# Designing a minibinder for an MmcB family protein

The target is an MmcB family DNA repair protein from Rhodobacterales.

Target sequence: MNNLSLKLQAGQLLARGVCRHLLTHNFTSLEEFTPERGKRVDVMAIGPKGEIWVIECKSGREDFRSDHKWRGYLEWCNRFFWAVDDMFPLELLPEDTGLIIADSYGAEVV

Starting binder: EDQIDLLLDSFKDNGPAILEFAKEYSPKQLKFLISFLEELLEEIEDEEDDDEDWTKDKRKVIESLEDLIEELKKMK

Predicted starting complex, target first:
Amino acid sequence: MNNLSLKLQAGQLLARGVCRHLLTHNFTSLEEFTPERGKRVDVMAIGPKGEIWVIECKSGREDFRSDHKWRGYLEWCNRFFWAVDDMFPLELLPEDTGLIIADSYGAEVV
Amino acid sequence: EDQIDLLLDSFKDNGPAILEFAKEYSPKQLKFLISFLEELLEEIEDEEDDDEDWTKDKRKVIESLEDLIEELKKMK
Repeated sequence: MNNLSLKLQAGQLLARGVCRHLLTHNFTSLEEFTPERGKRVDVMAIGPKGEIWVIECKSGREDFRSDHKWRGYLEWCNRFFWAVDDMFPLELLPEDTGLIIADSYGAEVV
Repeated sequence: EDQIDLLLDSFKDNGPAILEFAKEYSPKQLKFLISFLEELLEEIEDEEDDDEDWTKDKRKVIESLEDLIEELKKMK
């Protein structure tokens, strides 16, 4: 029961924490936003100065490896971040992208 | 909820800044911003809310979003 929800909800819980954190910093965000057909981002947020942030939430090694579409988002946003929990193998992440450590209650931009 | 309160404050203080910043967007970024705001508007309109305070603030946010979207579309 709880284990089934854990795997299916991991990315959604990360997105929730990111959105809660961004709200306290005057960002307006949407989860699972689809700007074009076939292009869905986990979180898109607009900052108080109009800055566009795209955040992709990854729950584990396999989730990250299967995502080959994220570079296409770079032309649409001002900042791109990975949102992961504190157990995620950070060495998998590209060096030139932002990083957010999150749980279901909040987040920290690194 | 808390997001609607944030939007009221943001558009009151940041609406003009968003329009100014958007002048430097590429056509694709501008399309993205418009799509984002239209989906946000749709989610606010679809949110079922029986609180009288939320209904009043919700109308203000909707009107502000519609105005902002209209101005952004003129930039195309």

Every structure and binding effect described here comes from prediction rather than measurement.

## Trial 1

Problem: How does Q29F rate as a change to binding?

Solution: Harmful, by prediction. Q29, in the binder's second helix, rests against target W76. Phenylalanine might seem a natural partner for tryptophan, but the variant has no reliably modelled pose, so its contacts cannot explain the loss. The starting design remains the running best.

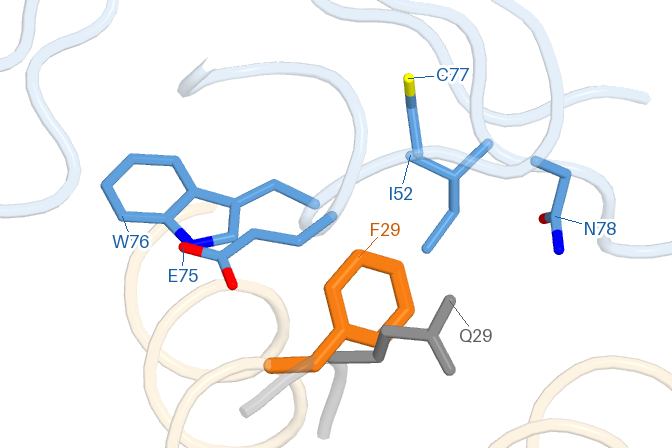
Q29F near target E75, W76 and C77, with the old side chain gray, the new one orange and target residues blue. Only one of the repeated predictions is pictured each time, with dashes for its possible hydrogen bonds; a bond that most other predictions lack is treated as absent in the text.

## Trial 2

Problem: Would I regret ordering S10Q+N14V?

Solution: Not really; predicted binding is about unchanged. Both sites lie in the first helix. Q10 only grazes the target, as serine did, and V14 meets target P48 just as asparagine did. Binder F21 and F32 add contacts without evident benefit. Neither mutation is kept.

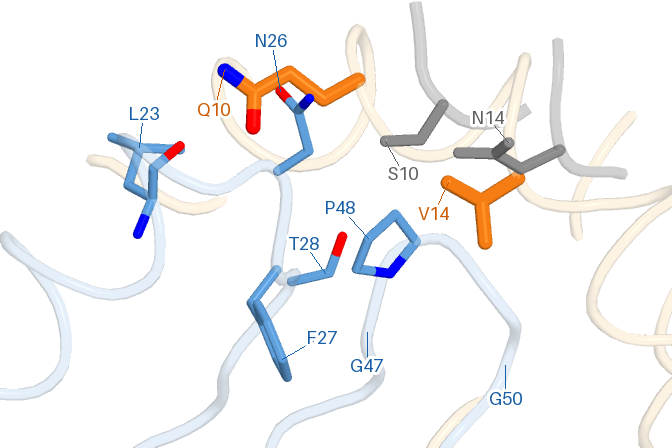
S10Q+N14V beside target L23, N26, F27, T28 and P48.

## Trial 3

Problem: Would K28L+F32M give me a better binder?

Solution: Yes, a better one is predicted. In the second helix, L28 gives up lysine's salt bridge to target E75 but still lies against E75 and W76. M32 keeps target P35 and W76 while losing M44. Flexible, nonpolar side chains may fit well around the tryptophan, though neither mutation can be credited alone. Both enter the running best.

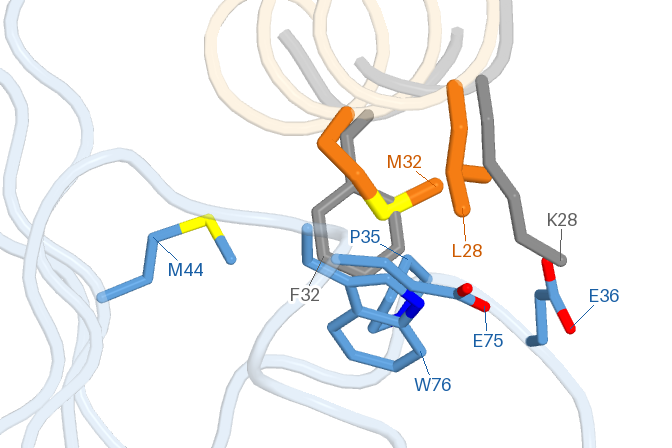
K28L+F32M with target P35, M44, E75 and W76.

## Trial 4

Problem: How does binding shift, if at all, with L6S+L28H?

Solution: In the model, it hardly shifts. Serine at binder position 6 nearly loses leucine's contact with target L23. H28 stays against target E75 and W76 and adds a hydrogen bond to E75. Gains and losses may cancel, and the pair is dropped.

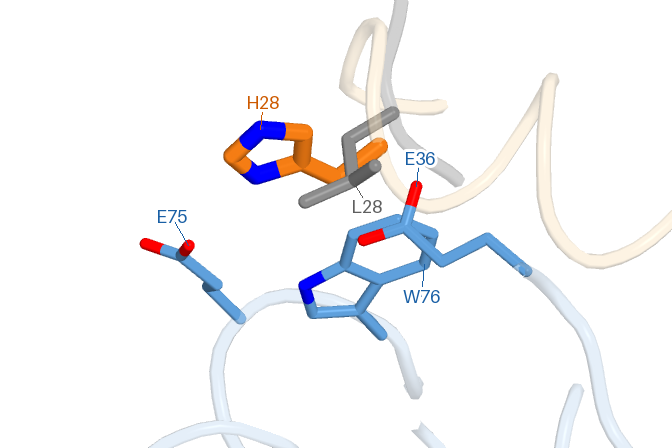
L28H near target E36, E75 and W76.

## Trial 5

Problem: Does Y25H give the target a stronger partner than the running best?

Solution: Yes, a stronger partner is expected. This residue sits in the loop between the binder's first two helices. Histidine keeps tyrosine's contact with target I52, though this model lacks the hydrogen bond to the G50 backbone. Binder N14, A17 and F21 gain contacts with target P48, K49 and N78, respectively, so the smaller ring may let the first helix settle closer. Y25H is carried forward.

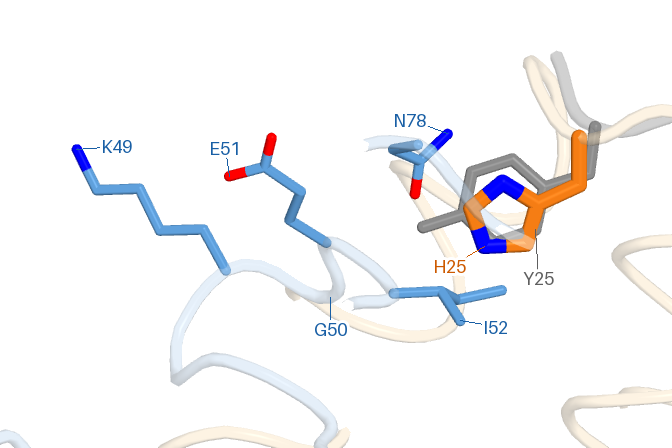
Y25H beside target G50, I52 and N78.

## Trial 6

Problem: How would you rate I18K for binding?

Solution: Most likely harmful, the prediction says. I18, in the first helix, lightly brushes target I46 and G50; lysine brushes G47 and P48 instead. The contacts just gained by binder N14, A17 and F21 disappear. A long, charged side chain may disturb how this helix sits, so I18 stays.

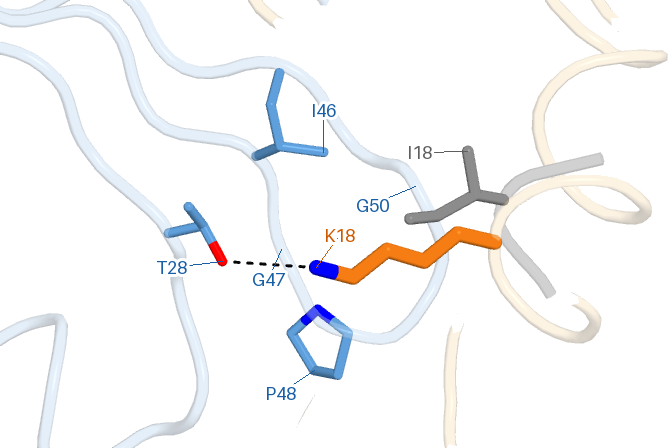
I18K near target I46, G47, P48 and G50.

## Trial 7

Problem: Is F21R+L28N an order I would regret?

Solution: Not really; modelled binding is much the same. Late in the first helix, R21 keeps target G50 but loses phenylalanine's contacts with E51 and N78. N28 hydrogen-bonds to target E75 and still touches W76. New contacts from binder M32 and S35 may offset the losses. The running best is unchanged.

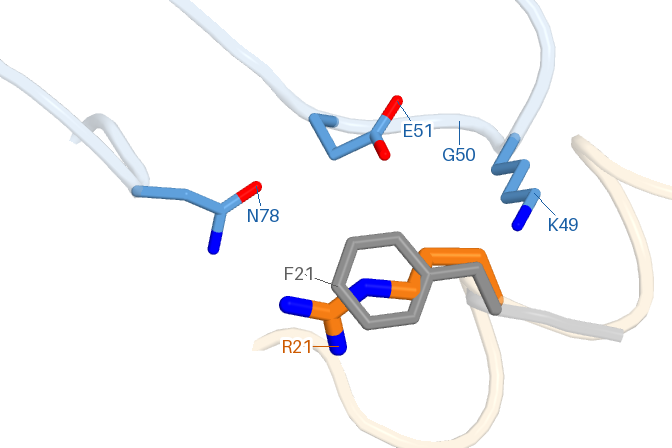
F21R beside target K49, G50, E51 and N78.

## Trial 8

Problem: Would ordering L7F+I18L get me a better binder?

Solution: No, a worse one is predicted. In the first helix, F7 meets target T28 more fully than leucine did, while L18 skims only G50. Binder Q3 and S35 gain contacts, but A17 loses target K49 and F21 loses N78. Those losses also accompanied I18K, hinting that isoleucine's shape matters, although F7 may share the blame. Both are discarded.

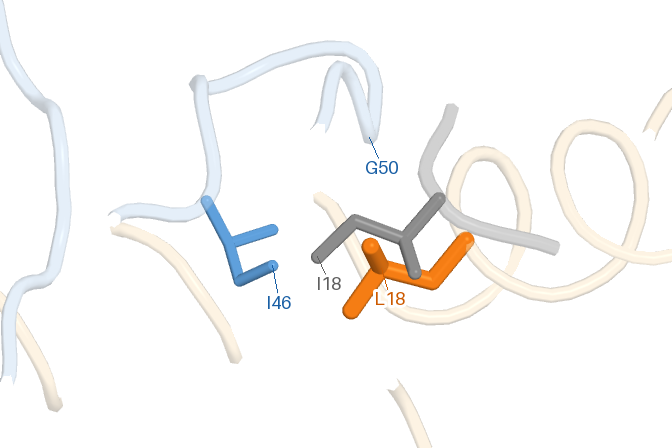
I18L near target I46 and G50.

## Trial 9

Problem: Which way, if any, does binding move with L6Y+S10F?

Solution: It is predicted to move upward. Y6 retains leucine's contact with target L23, reaches F27 and hydrogen-bonds to that residue's backbone. One helical turn along, F10 covers target N26, F27, T28 and G47, where serine made only glancing contact. Together, the rings probably bury surface that was poorly covered before. Both join the running best.

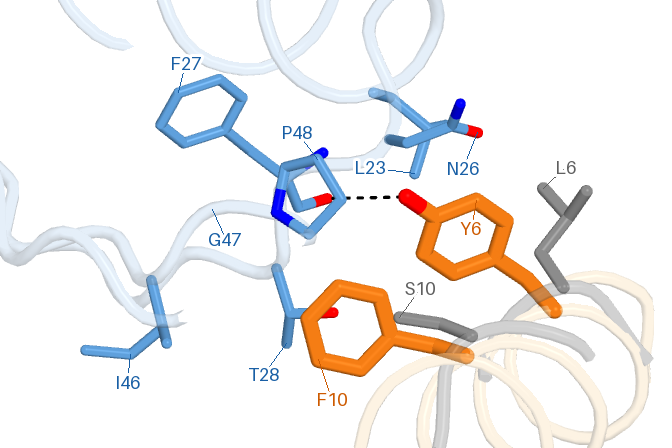
L6Y+S10F with target L23, N26, F27, T28 and G47.

## Trial 10

Problem: Could you check whether Q3R makes a stronger partner for the target?

Solution: It does, according to the prediction. Near the binder's N terminus, Q3 has no persistent target contact in the running best, and arginine only just reaches target L30. So faint a contact does not explain the improvement. Q3R is kept.

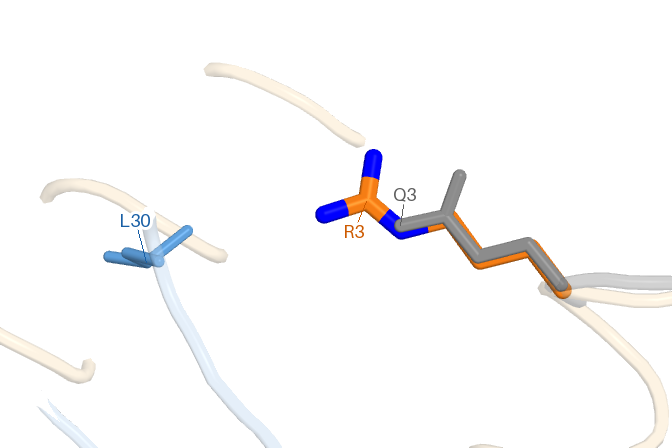
Q3R near target L30.

## Trial 11

Problem: How does F10L+F36V rate as a change to binding?

Solution: Very harmful, by prediction. L10 abandons the target patch that phenylalanine covered and touches P48 instead. In the second helix, F36 spans target T28, S29, L30, F33, M44, A45 and I46; valine reaches only F33, M44 and I46. Shrinking both side chains probably leaves this largely nonpolar surface underfilled, though their shares of the loss are unknown. Both phenylalanines stay.

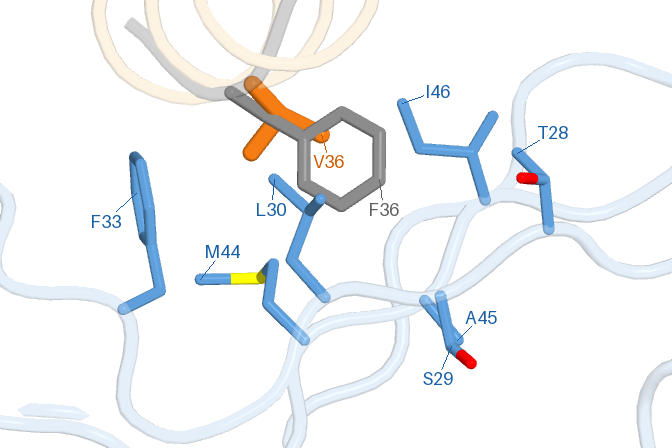
F36V amid target T28, L30, F33, M44 and I46.

## Trial 12

Problem: Would I be sorry to have ordered L7N+F36Y?

Solution: Probably; predicted binding gets worse. N7 replaces leucine's nonpolar contact with target T28 with a hydrogen bond. Y36 keeps most of phenylalanine's contacts and hydrogen-bonds to the target backbone at T28 and S29. Polar groups must shed water to enter an interface, and these bonds may not repay that cost. Neither mutation is adopted.

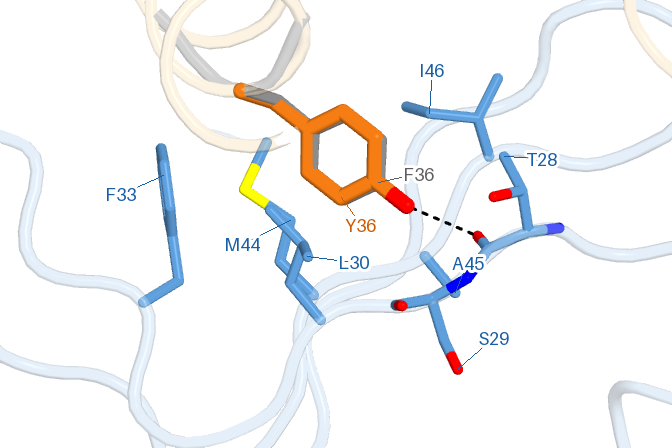
F36Y amid target T28, S29, L30, F33, M44 and I46.

## Trial 13

Problem: Would Y6F+E43K be a better binder than I have now?

Solution: No, the model makes it about equivalent. Without the hydroxyl, F6 loses tyrosine's backbone hydrogen bonds to target L23 and F27, but keeps touching both and adds N26 and T28. K43, in the second helix, meets target L30 more closely than glutamate did. Meanwhile, binder L7 and F10 lose some contact. These changes may balance out, and the pair is left behind.

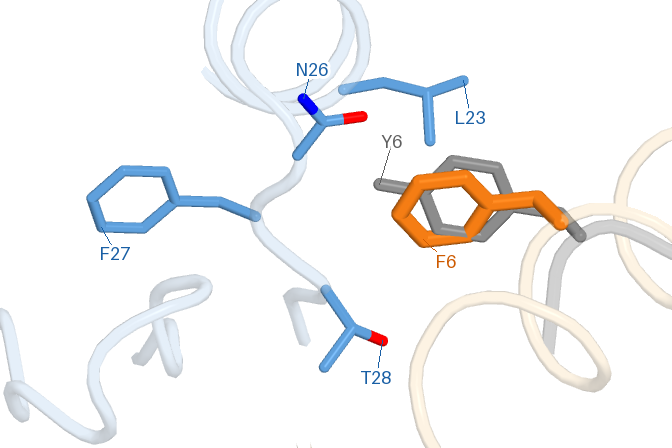
Y6F with target L23, N26, F27 and T28.

## Trial 14

Problem: Can you tell me how binding responds to D67N?

Solution: It is expected to stay about level. Position 67 lies in the binder's third helix, and neither side chain makes lasting contact with the target. Removing a charge here appears to matter little, and D67 remains.

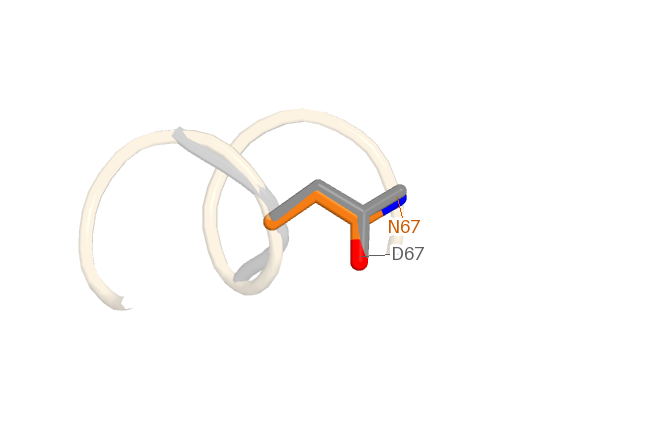
D67N, with no target residue close enough to be drawn.

## Trial 15

Problem: Does E39F offer the target a stronger partner than the running best?

Solution: No, a weaker one is predicted. E39, in the second helix, lies against target L30 and F33. Phenylalanine touches the same residues, and binder Q29 gains contact with target W76, so the contacts leave the decline unexplained. E39 is retained.

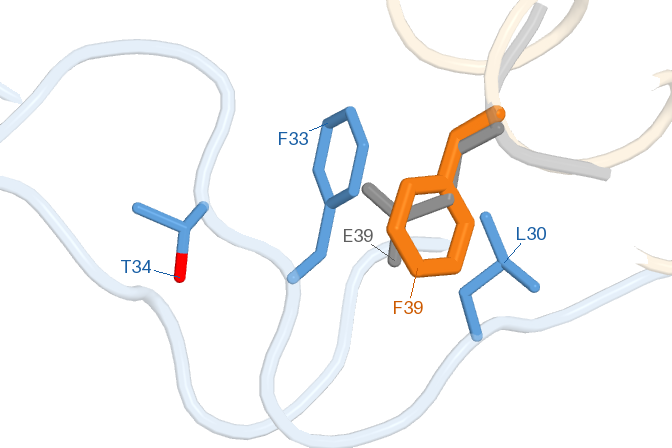
E39F beside target L30, F33 and T34.

## Trial 16

Problem: How would you rate F21E+D49N for binding?

Solution: Beneficial, on the computed evidence. E21 keeps target G50 but loses E51 and N78. Binder position 49, in a loop, makes no stable target contact before or after. Binder S35 and L40 gain target F33 and L30, respectively, while F36 loses A45. Glutamate might suit the nearby positive charge of target K49, but no salt bridge appears and neither mutation is tested alone. Both are carried forward.

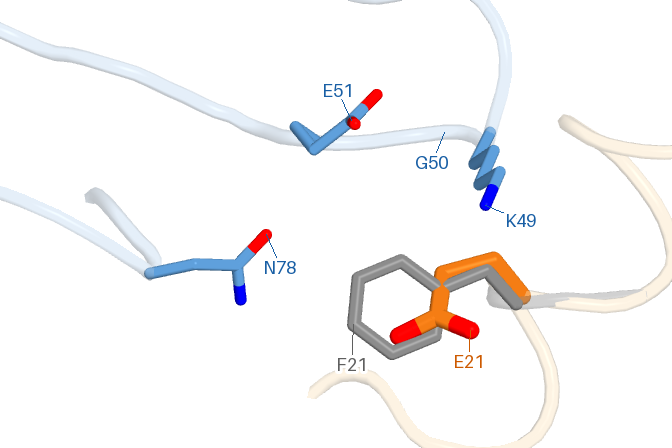
F21E near target K49, G50, E51 and N78.

## Trial 17

Problem: Is Q29M something I would regret ordering?

Solution: Not really; predicted binding scarcely changes. Q29 now touches target C77 and hydrogen-bonds to its backbone. Methionine trades that bond for broader contact across W76, C77 and N78, while binder H25 loses a hydrogen bond to the target G50 backbone, present again in the running best. A flexible chain may fit here more easily than the rigid ring of Q29F. Q29 stays.

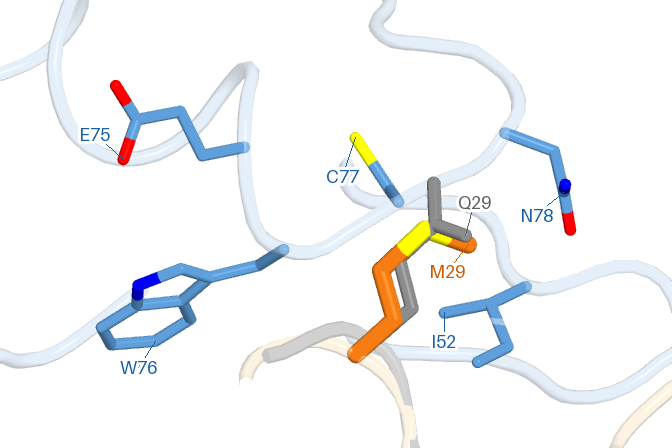
Q29M beside target W76, C77 and N78.

## Trial 18

Problem: Would ordering L33V give me a better binder?

Solution: No, a roughly equivalent one is expected. In the second helix, leucine touches target I46, whereas valine touches I52. Binder Q29 shifts from target C77 to I52, F36 regains A45, and H25 loses its bond to G50. Swapping one nonpolar neighbor for another seems an even trade, and L33 is retained.

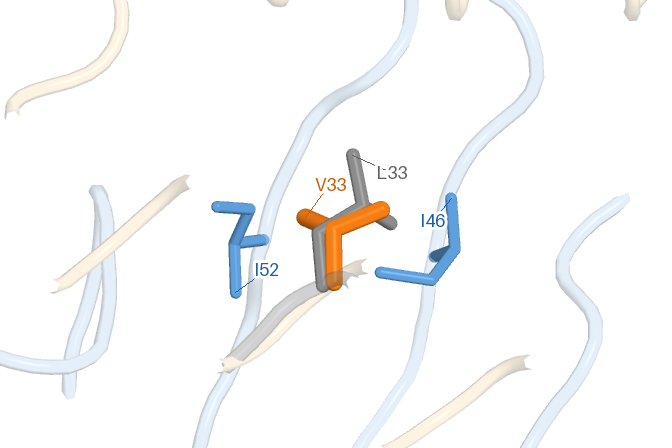
L33V with target I46 and I52.

## What this target wants

The best design overall comes from trial 16 and carries Q3R+L6Y+S10F+F21E+Y25H+K28L+F32M+D49N. It is predicted to bind far better than the starting design, with a confidently modelled interface.

Final binder: EDRIDYLLDFFKDNGPAILEEAKEHSPLQLKMLISFLEELLEEIEDEENDDEDWTKDKRKVIESLEDLIEELKKMK

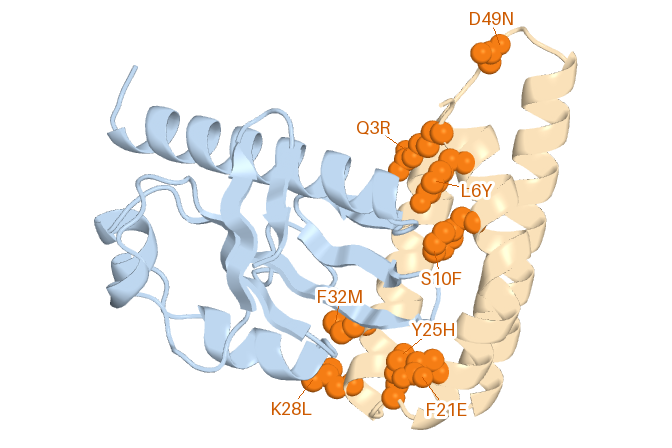
The final complex, with the target pale blue, the binder pale orange and side chains that differ from the start as orange spheres.

The predictions favor aromatic rings at binder positions 6, 10 and 36. Y6 and F10 cover the target around L23 and N26 to T28, while F36 spans the surface around L30, F33, M44 and I46. Nearby, they favor keeping nonpolar L7 and I18.

Around target W76, they favor L28 with M32, although polar residues at 28 are tolerated in the combinations tried. Position 29 accepts glutamine or methionine, and position 33 leucine or valine. Histidine is preferred to tyrosine at 25, beside target G50 and I52. R3 and the E21/N49 pair are also favored, for less clear reasons.

The predictions argue most strongly against shrinking F10 and F36 together. They also disfavor phenylalanine at 29 or 39, lysine at 18, and the pairs L7F+I18L and L7N+F36Y. Extra hydrogen bonds or nonpolar bulk do not guarantee better predicted binding; the side chain also has to suit the surface it meets.